The target is an OmpA family protein from an unclassified Roseateles, possibly a single domain of it: MKYLTRFLLPLLLLLLAACQQLPPAPSAAPPRWTEAQVQALRSLGFSSEDGEEWSLNLAASLLFDFDSERLKPQQMQQLEQVGRTLAGVGVPGLRIEGHSDNVGDADYNRRLSLRRAGSVAQALAAAGLQADKLPTQGFGSAKPIADNASESGRAQNRRVVLIAPSL

The starting binder is a nanobody (VHH) of 117 residues: QVQLQESGGGLVQPGGSLRLSCAASGSSISLYRVGWYRQAPGKQREPVAISSRRGTTYYAEPVKGRFTISRDNAQNKVYLQMNSLKPEDTAVYYCWLRPTVTEASSWGQGTQVTVSS

The site of interest on the target includes an acidic loop running from Glu49 to Glu53 and a strand surface made of Ser55, Arg95, Glu97, His99, Val161 and Ile163. Other loop segments contribute Ala29 to Arg32, Lys143, Ser166 and Leu167. Residues are numbered sequentially along each chain, not by an antibody scheme. Nothing here is measured in a lab: both the structures and the verdict on each mutation are computed. Each design is built on and compared with the current lead, which at first is the starting nanobody.

If the binder is given I50G, it will likely bind the target worse. This CDR2 mutation removes a branched hydrophobic side chain and frees the backbone. Neither the starting nanobody nor the mutant can be placed reliably on the target, so contacts cannot explain the decline.

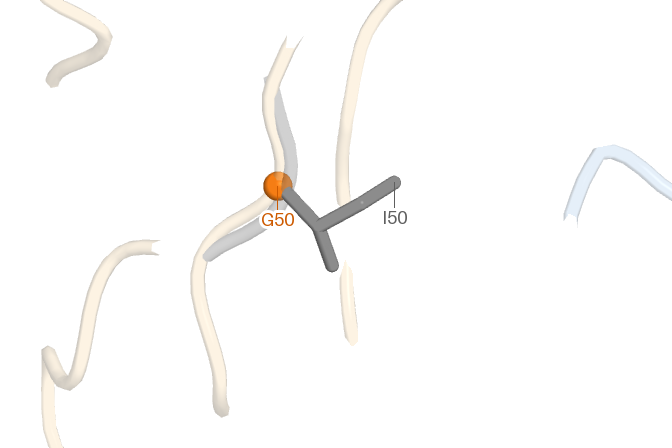
I50G is shown with the old binder laid onto the new pose, the old side chain gray and the new one orange; target residues, blue in these close-ups, are too distant to be drawn. Dashes in these pictures mark polar contacts in a single prediction; the description keeps to bonds found in a majority of the models.

If R54T is tested, it should come out behind the current lead. A long, positive CDR2 side chain becomes short and neutral. The binder's placement remains uncertain, so no particular interaction can be blamed.

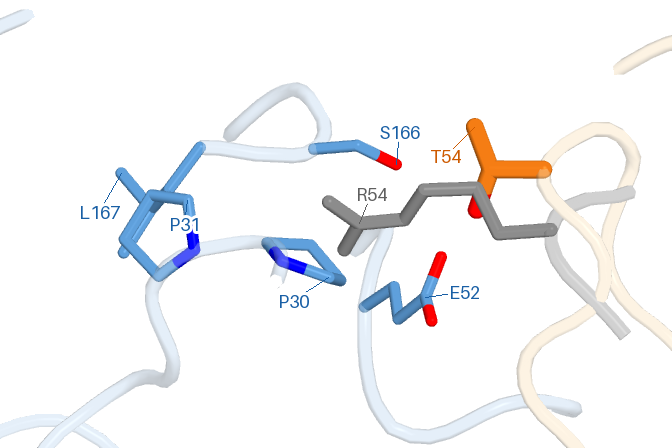
R54T is shown with target residues Pro30, Pro31, Glu52, Ser166 and Leu167.

For R54D, predicted binding to the target is lower. This reverses the charge at the same position, again without a trustworthy complex to interpret. The starting sequence stays in the lead.

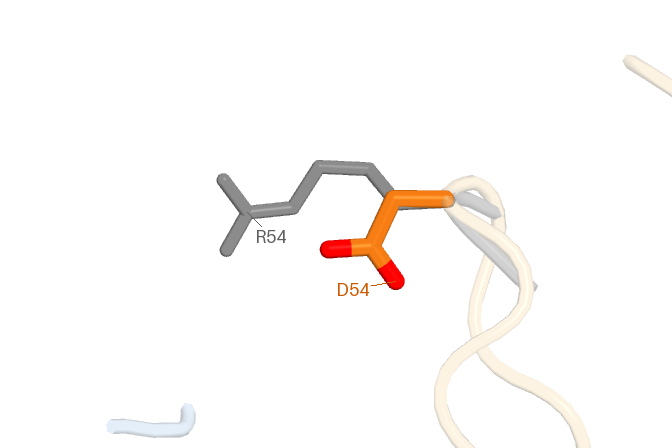
R54D is shown with the old binder laid onto the new pose and no target residue near enough to draw.

Let's talk about R33K + P99R. The pair is predicted to help binding greatly, and the binder now takes up a well-defined position. In CDR1, its Lys33 forms salt bridges with target Glu49 and Glu53 and rests against Asp50 and Glu53, a natural match of positive side chain and acidic loop. Its Arg99, in CDR3, makes no lasting target contact, although replacing a proline could change the shapes that loop can adopt. This design alone cannot divide the credit, and both mutations are carried forward.

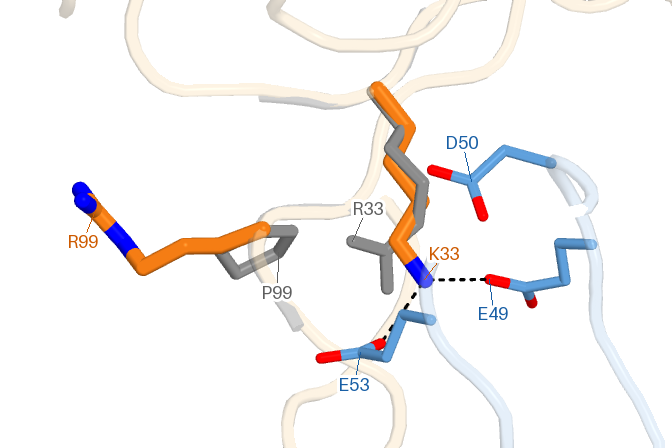
R33K + P99R is shown with target residues Glu49, Asp50 and Glu53.

With W96R in place, the binder is expected to underperform the current lead by a wide margin. Trp96 in CDR3 lies against target Glu49, and the arginine turns that contact into a salt bridge. However, binder Lys33 loses its packing with target Asp50 and Glu53, and binder Ile50 loses its packing with Asp50. The broad ring may support a fit around the acidic loop that an extra charge pair cannot replace.

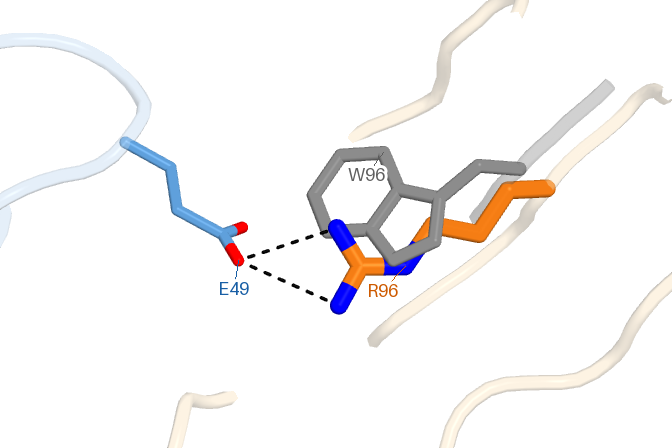
W96R is shown with target residue Glu49.

Computed against the current lead, E103I is strongly negative for binding. Glu103 in CDR3 forms a salt bridge with target Lys143, whereas isoleucine only grazes that lysine. Binder Lys33 also loses its packing against target Glu53. The likely lesson is that Lys143 needs an oppositely charged partner.

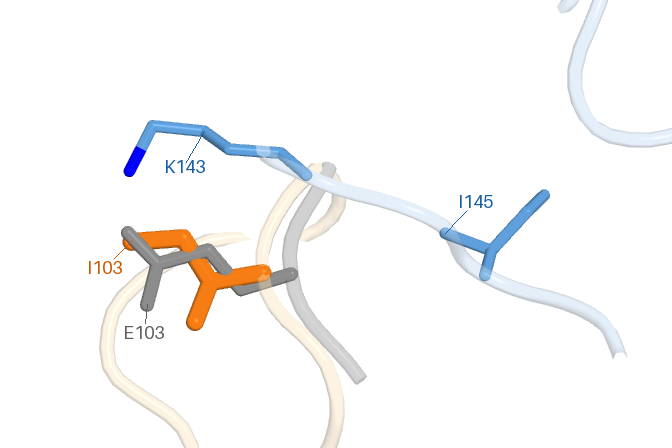
E103I is shown with target residues Lys143 and Ile145.

Given Y58V, the binder will likely bind the target better. Tyr58 in CDR2 has no consistent target contact, but the smaller valine sits against target Asp50. Binder Arg54 and Thr56 also gain packing with target Glu52. Removing the bulky ring may let CDR2 settle closer to the acidic loop, and Y58V joins the current lead.

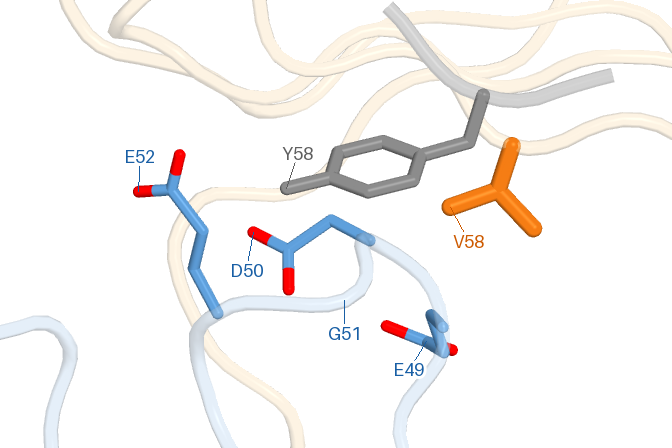
Y58V is shown with target residues Glu49, Asp50, Gly51 and Glu52.

If E103D is tested, it should come out ahead of the current lead. Aspartate keeps the salt bridge to target Lys143 with a side chain one carbon shorter. Binder Thr102 gains contact with target His99, while binder Arg54 gives up a hydrogen bond to the backbone of target Pro31. Read alongside E103I, this suggests that the charge matters and that a shorter reach draws CDR3 toward the strands. E103D is kept.

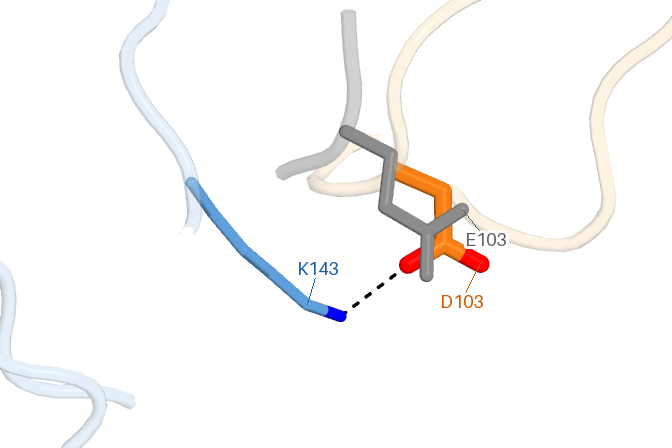
E103D is shown with target residue Lys143.

For R54E, predicted binding holds about steady. Binder Arg54 donates hydrogen bonds to the backbone of target Pro30 and Leu167 and leans on Pro30 and Glu52, but sits near the target's positive Arg32. Glutamate makes a salt bridge with Arg32 and still touches Glu52, yet it forfeits the backbone bonds and brings negative charge close to Asp50 and Glu52. Binder Val101 also gains contact with target Ser55. Gains and losses seem to cancel in this mixed-charge patch, and the lead keeps Arg54. The earlier threonine and aspartate were tried in a binder with no settled position, so they are not directly comparable.

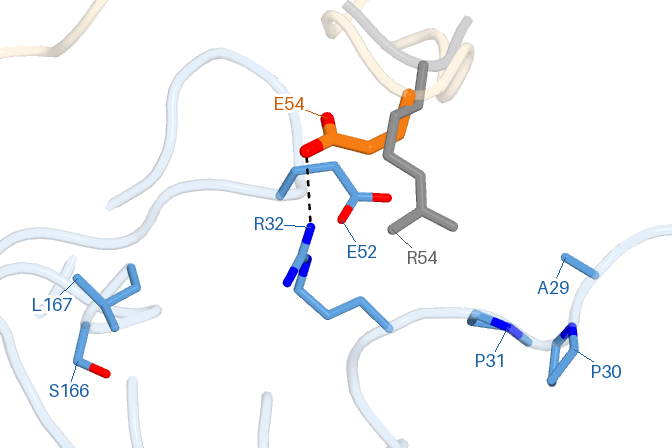
R54E is shown with target residues including Pro30, Arg32, Glu52 and Leu167.

Now consider T57L + T102S. The pair is predicted to hurt binding. Position 57 in CDR2 has no stable target contact with either side chain. In CDR3, Thr102 hydrogen-bonds to target Glu97 and nestles against Glu97, His99 and Val161; serine, lacking the methyl group, keeps only the hydrogen bond. Elsewhere, binder Lys33 loses packing with target Glu49, binder Arg54 moves a backbone bond from target Pro30 to Pro31, and binder Val101 picks up target Ser55. The missing methyl is a plausible cause, but T57L could also contribute.

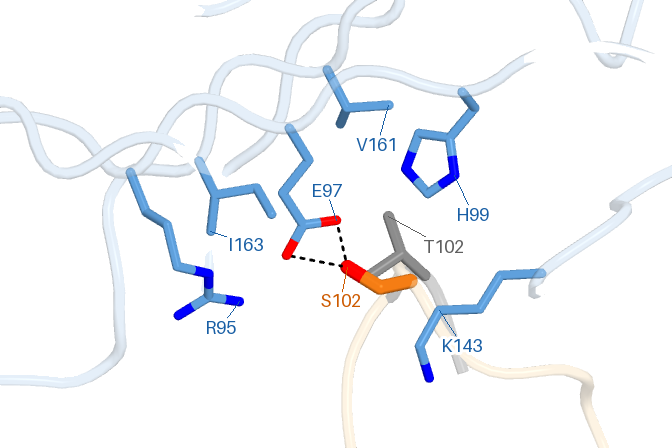
T102S is shown with target residues including Glu97, His99, Val161 and Ile163.

With I50R + S52Y in place, the binder is expected to fall far short of the current lead. In CDR2, Ile50 lies against target Glu49 and Asp50, and arginine trades that packing for a salt bridge to Glu49. Binder Tyr52 touches target Asp50 and Glu52 as the serine does, but lacks its hydrogen bond to Glu52. Binder Lys33 gains a salt bridge to target Asp50 while losing packing with Glu49 and Glu53, and binder Thr56 no longer rests against Glu52. The larger side chains may spoil a close fit, though their separate effects are unknown.

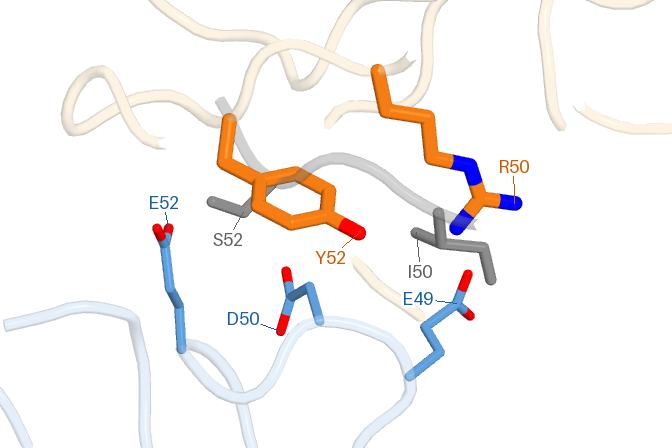
I50R + S52Y is shown with target residues Glu49, Asp50 and Glu52.

Against the current lead, the computed outcome of K33R is strongly negative. Restoring the original arginine keeps the salt bridges to target Glu49 and Glu53 and adds one to Asp50, but loses the lysine's packing with Glu49 and Asp50. Binder Val101 also loses its packing with target Glu53, and binder Arg54 switches a backbone bond from target Pro30 to Pro31. Because binder Arg99 is still present, this design shows that Lys33 matters in its own right. Its slimmer tip probably fits the loop better than arginine's broad guanidinium group.

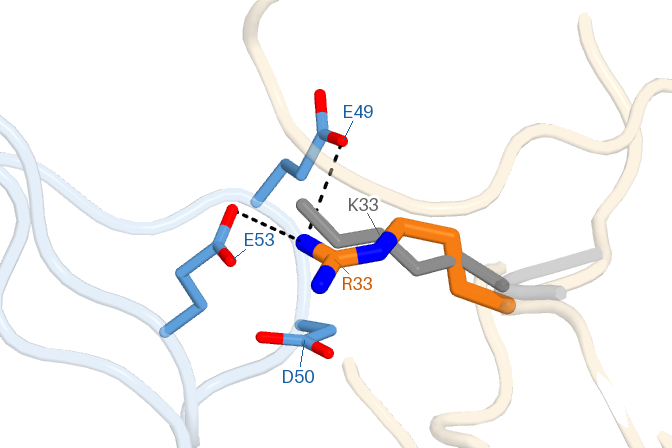
K33R is shown with target residues Glu49, Asp50 and Glu53.

If the binder is given K33Y, it will likely bind far worse. A neutral aromatic ring cannot reproduce the lysine's salt bridges to target Glu49 and Glu53, and the binder can no longer be placed with confidence. Together with K33R, this suggests that the position needs both positive charge and a slender shape.

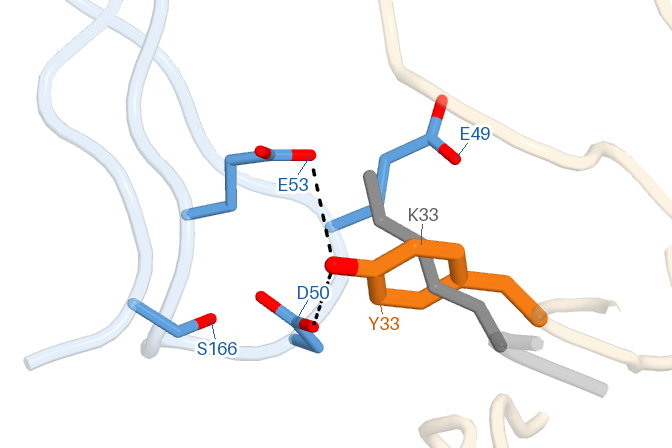
K33Y is shown with target residues Glu49, Asp50, Glu53 and Ser166.

If T102I is tested, it should come out far behind the current lead. Isoleucine is branched like threonine, but is larger and has no hydroxyl. The hydrogen bond to target Glu97 disappears, along with the packing against Glu97, His99 and Val161. The binder shifts: its Lys33 loses packing with target Glu53, and its Arg54 no longer leans on target Pro30 or lies near Arg32. Considering the serine design too, this spot seems to suit a small residue that offers both a hydroxyl and a methyl.

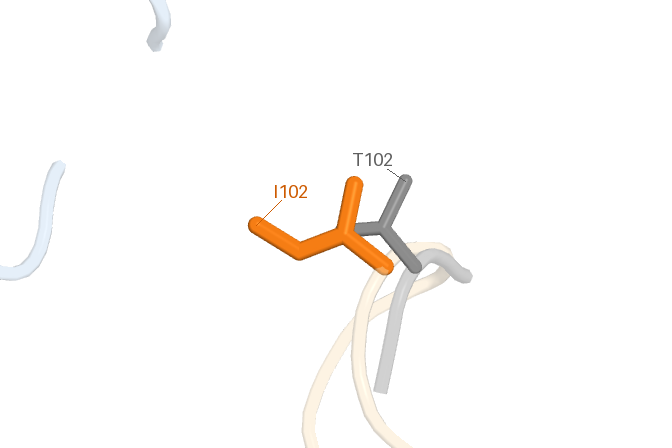
T102I is shown with the old binder laid onto the new pose and no target residue near enough to draw.

For T100N, predicted binding is about unchanged. Thr100 in CDR3 hydrogen-bonds to target Glu53 and Arg95, while asparagine merely brushes them. Binder Val101 gains contact with target Ser55, and binder Arg54 exchanges its backbone bond to target Pro30 for one to Pro31. The contacts do not clearly explain why losing the threonine's bonds costs so little. The lead retains Thr100.

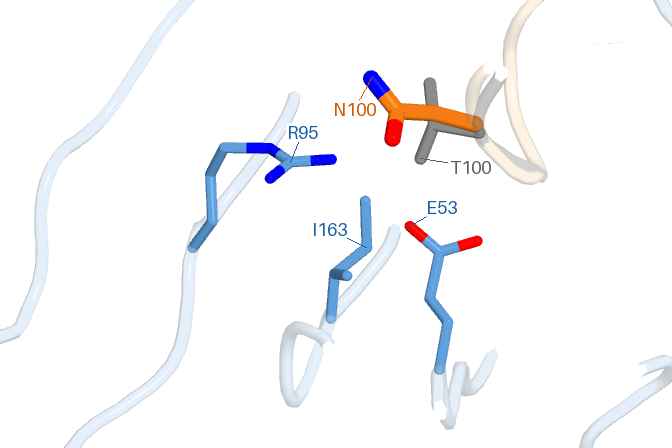
T100N is shown with target residues Glu53, Arg95 and Ile163.

The best design overall carries R33K + Y58V + P99R + E103D, has a confidently modelled interface, and is predicted to bind far better than the start: QVQLQESGGGLVQPGGSLRLSCAASGSSISLYKVGWYRQAPGKQREPVAISSRRGTTVYAEPVKGRFTISRDNAQNKVYLQMNSLKPEDTAVYYCWLRRTVTDASSWGQGTQVTVSS

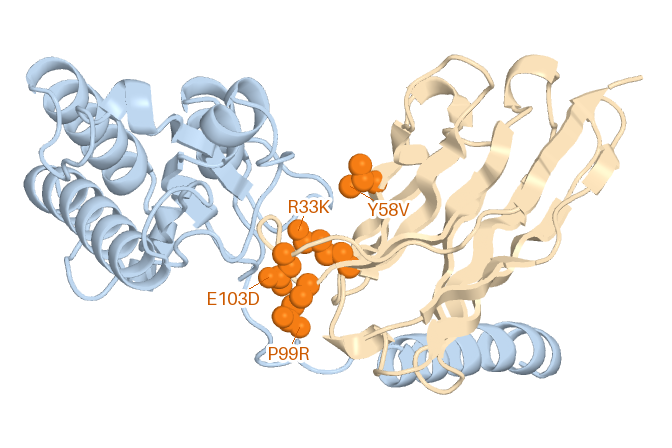
The whole final complex is shown with the target pale blue, the binder pale orange and the side chains that differ from the start as orange spheres.

The predictions favor a binder that fits closely around the target's acidic loop. That means lysine at binder position 33, pairing with target Glu49 and Glu53, supported by packing from binder Ile50 and Trp96 and by compact residues such as Ser52 and Val58. In CDR3, they favor threonine at 102 against target Glu97, His99 and Val161, and an acid at 103, preferably aspartate, for target Lys143. Binder Thr56, Arg98 and Val101 also make polar contacts but are never varied, while positions 54 and 100 tolerate glutamate and asparagine, respectively.

The predictions disfavor arginine or tyrosine at binder position 33, hydrophobic replacements at 102 or 103, and extra bulk where CDR2 meets the acidic loop. Above all, they warn against adding arginine simply because the target surface is negative: every design that gains a salt bridge to that loop at the expense of packing is predicted to bind far worse.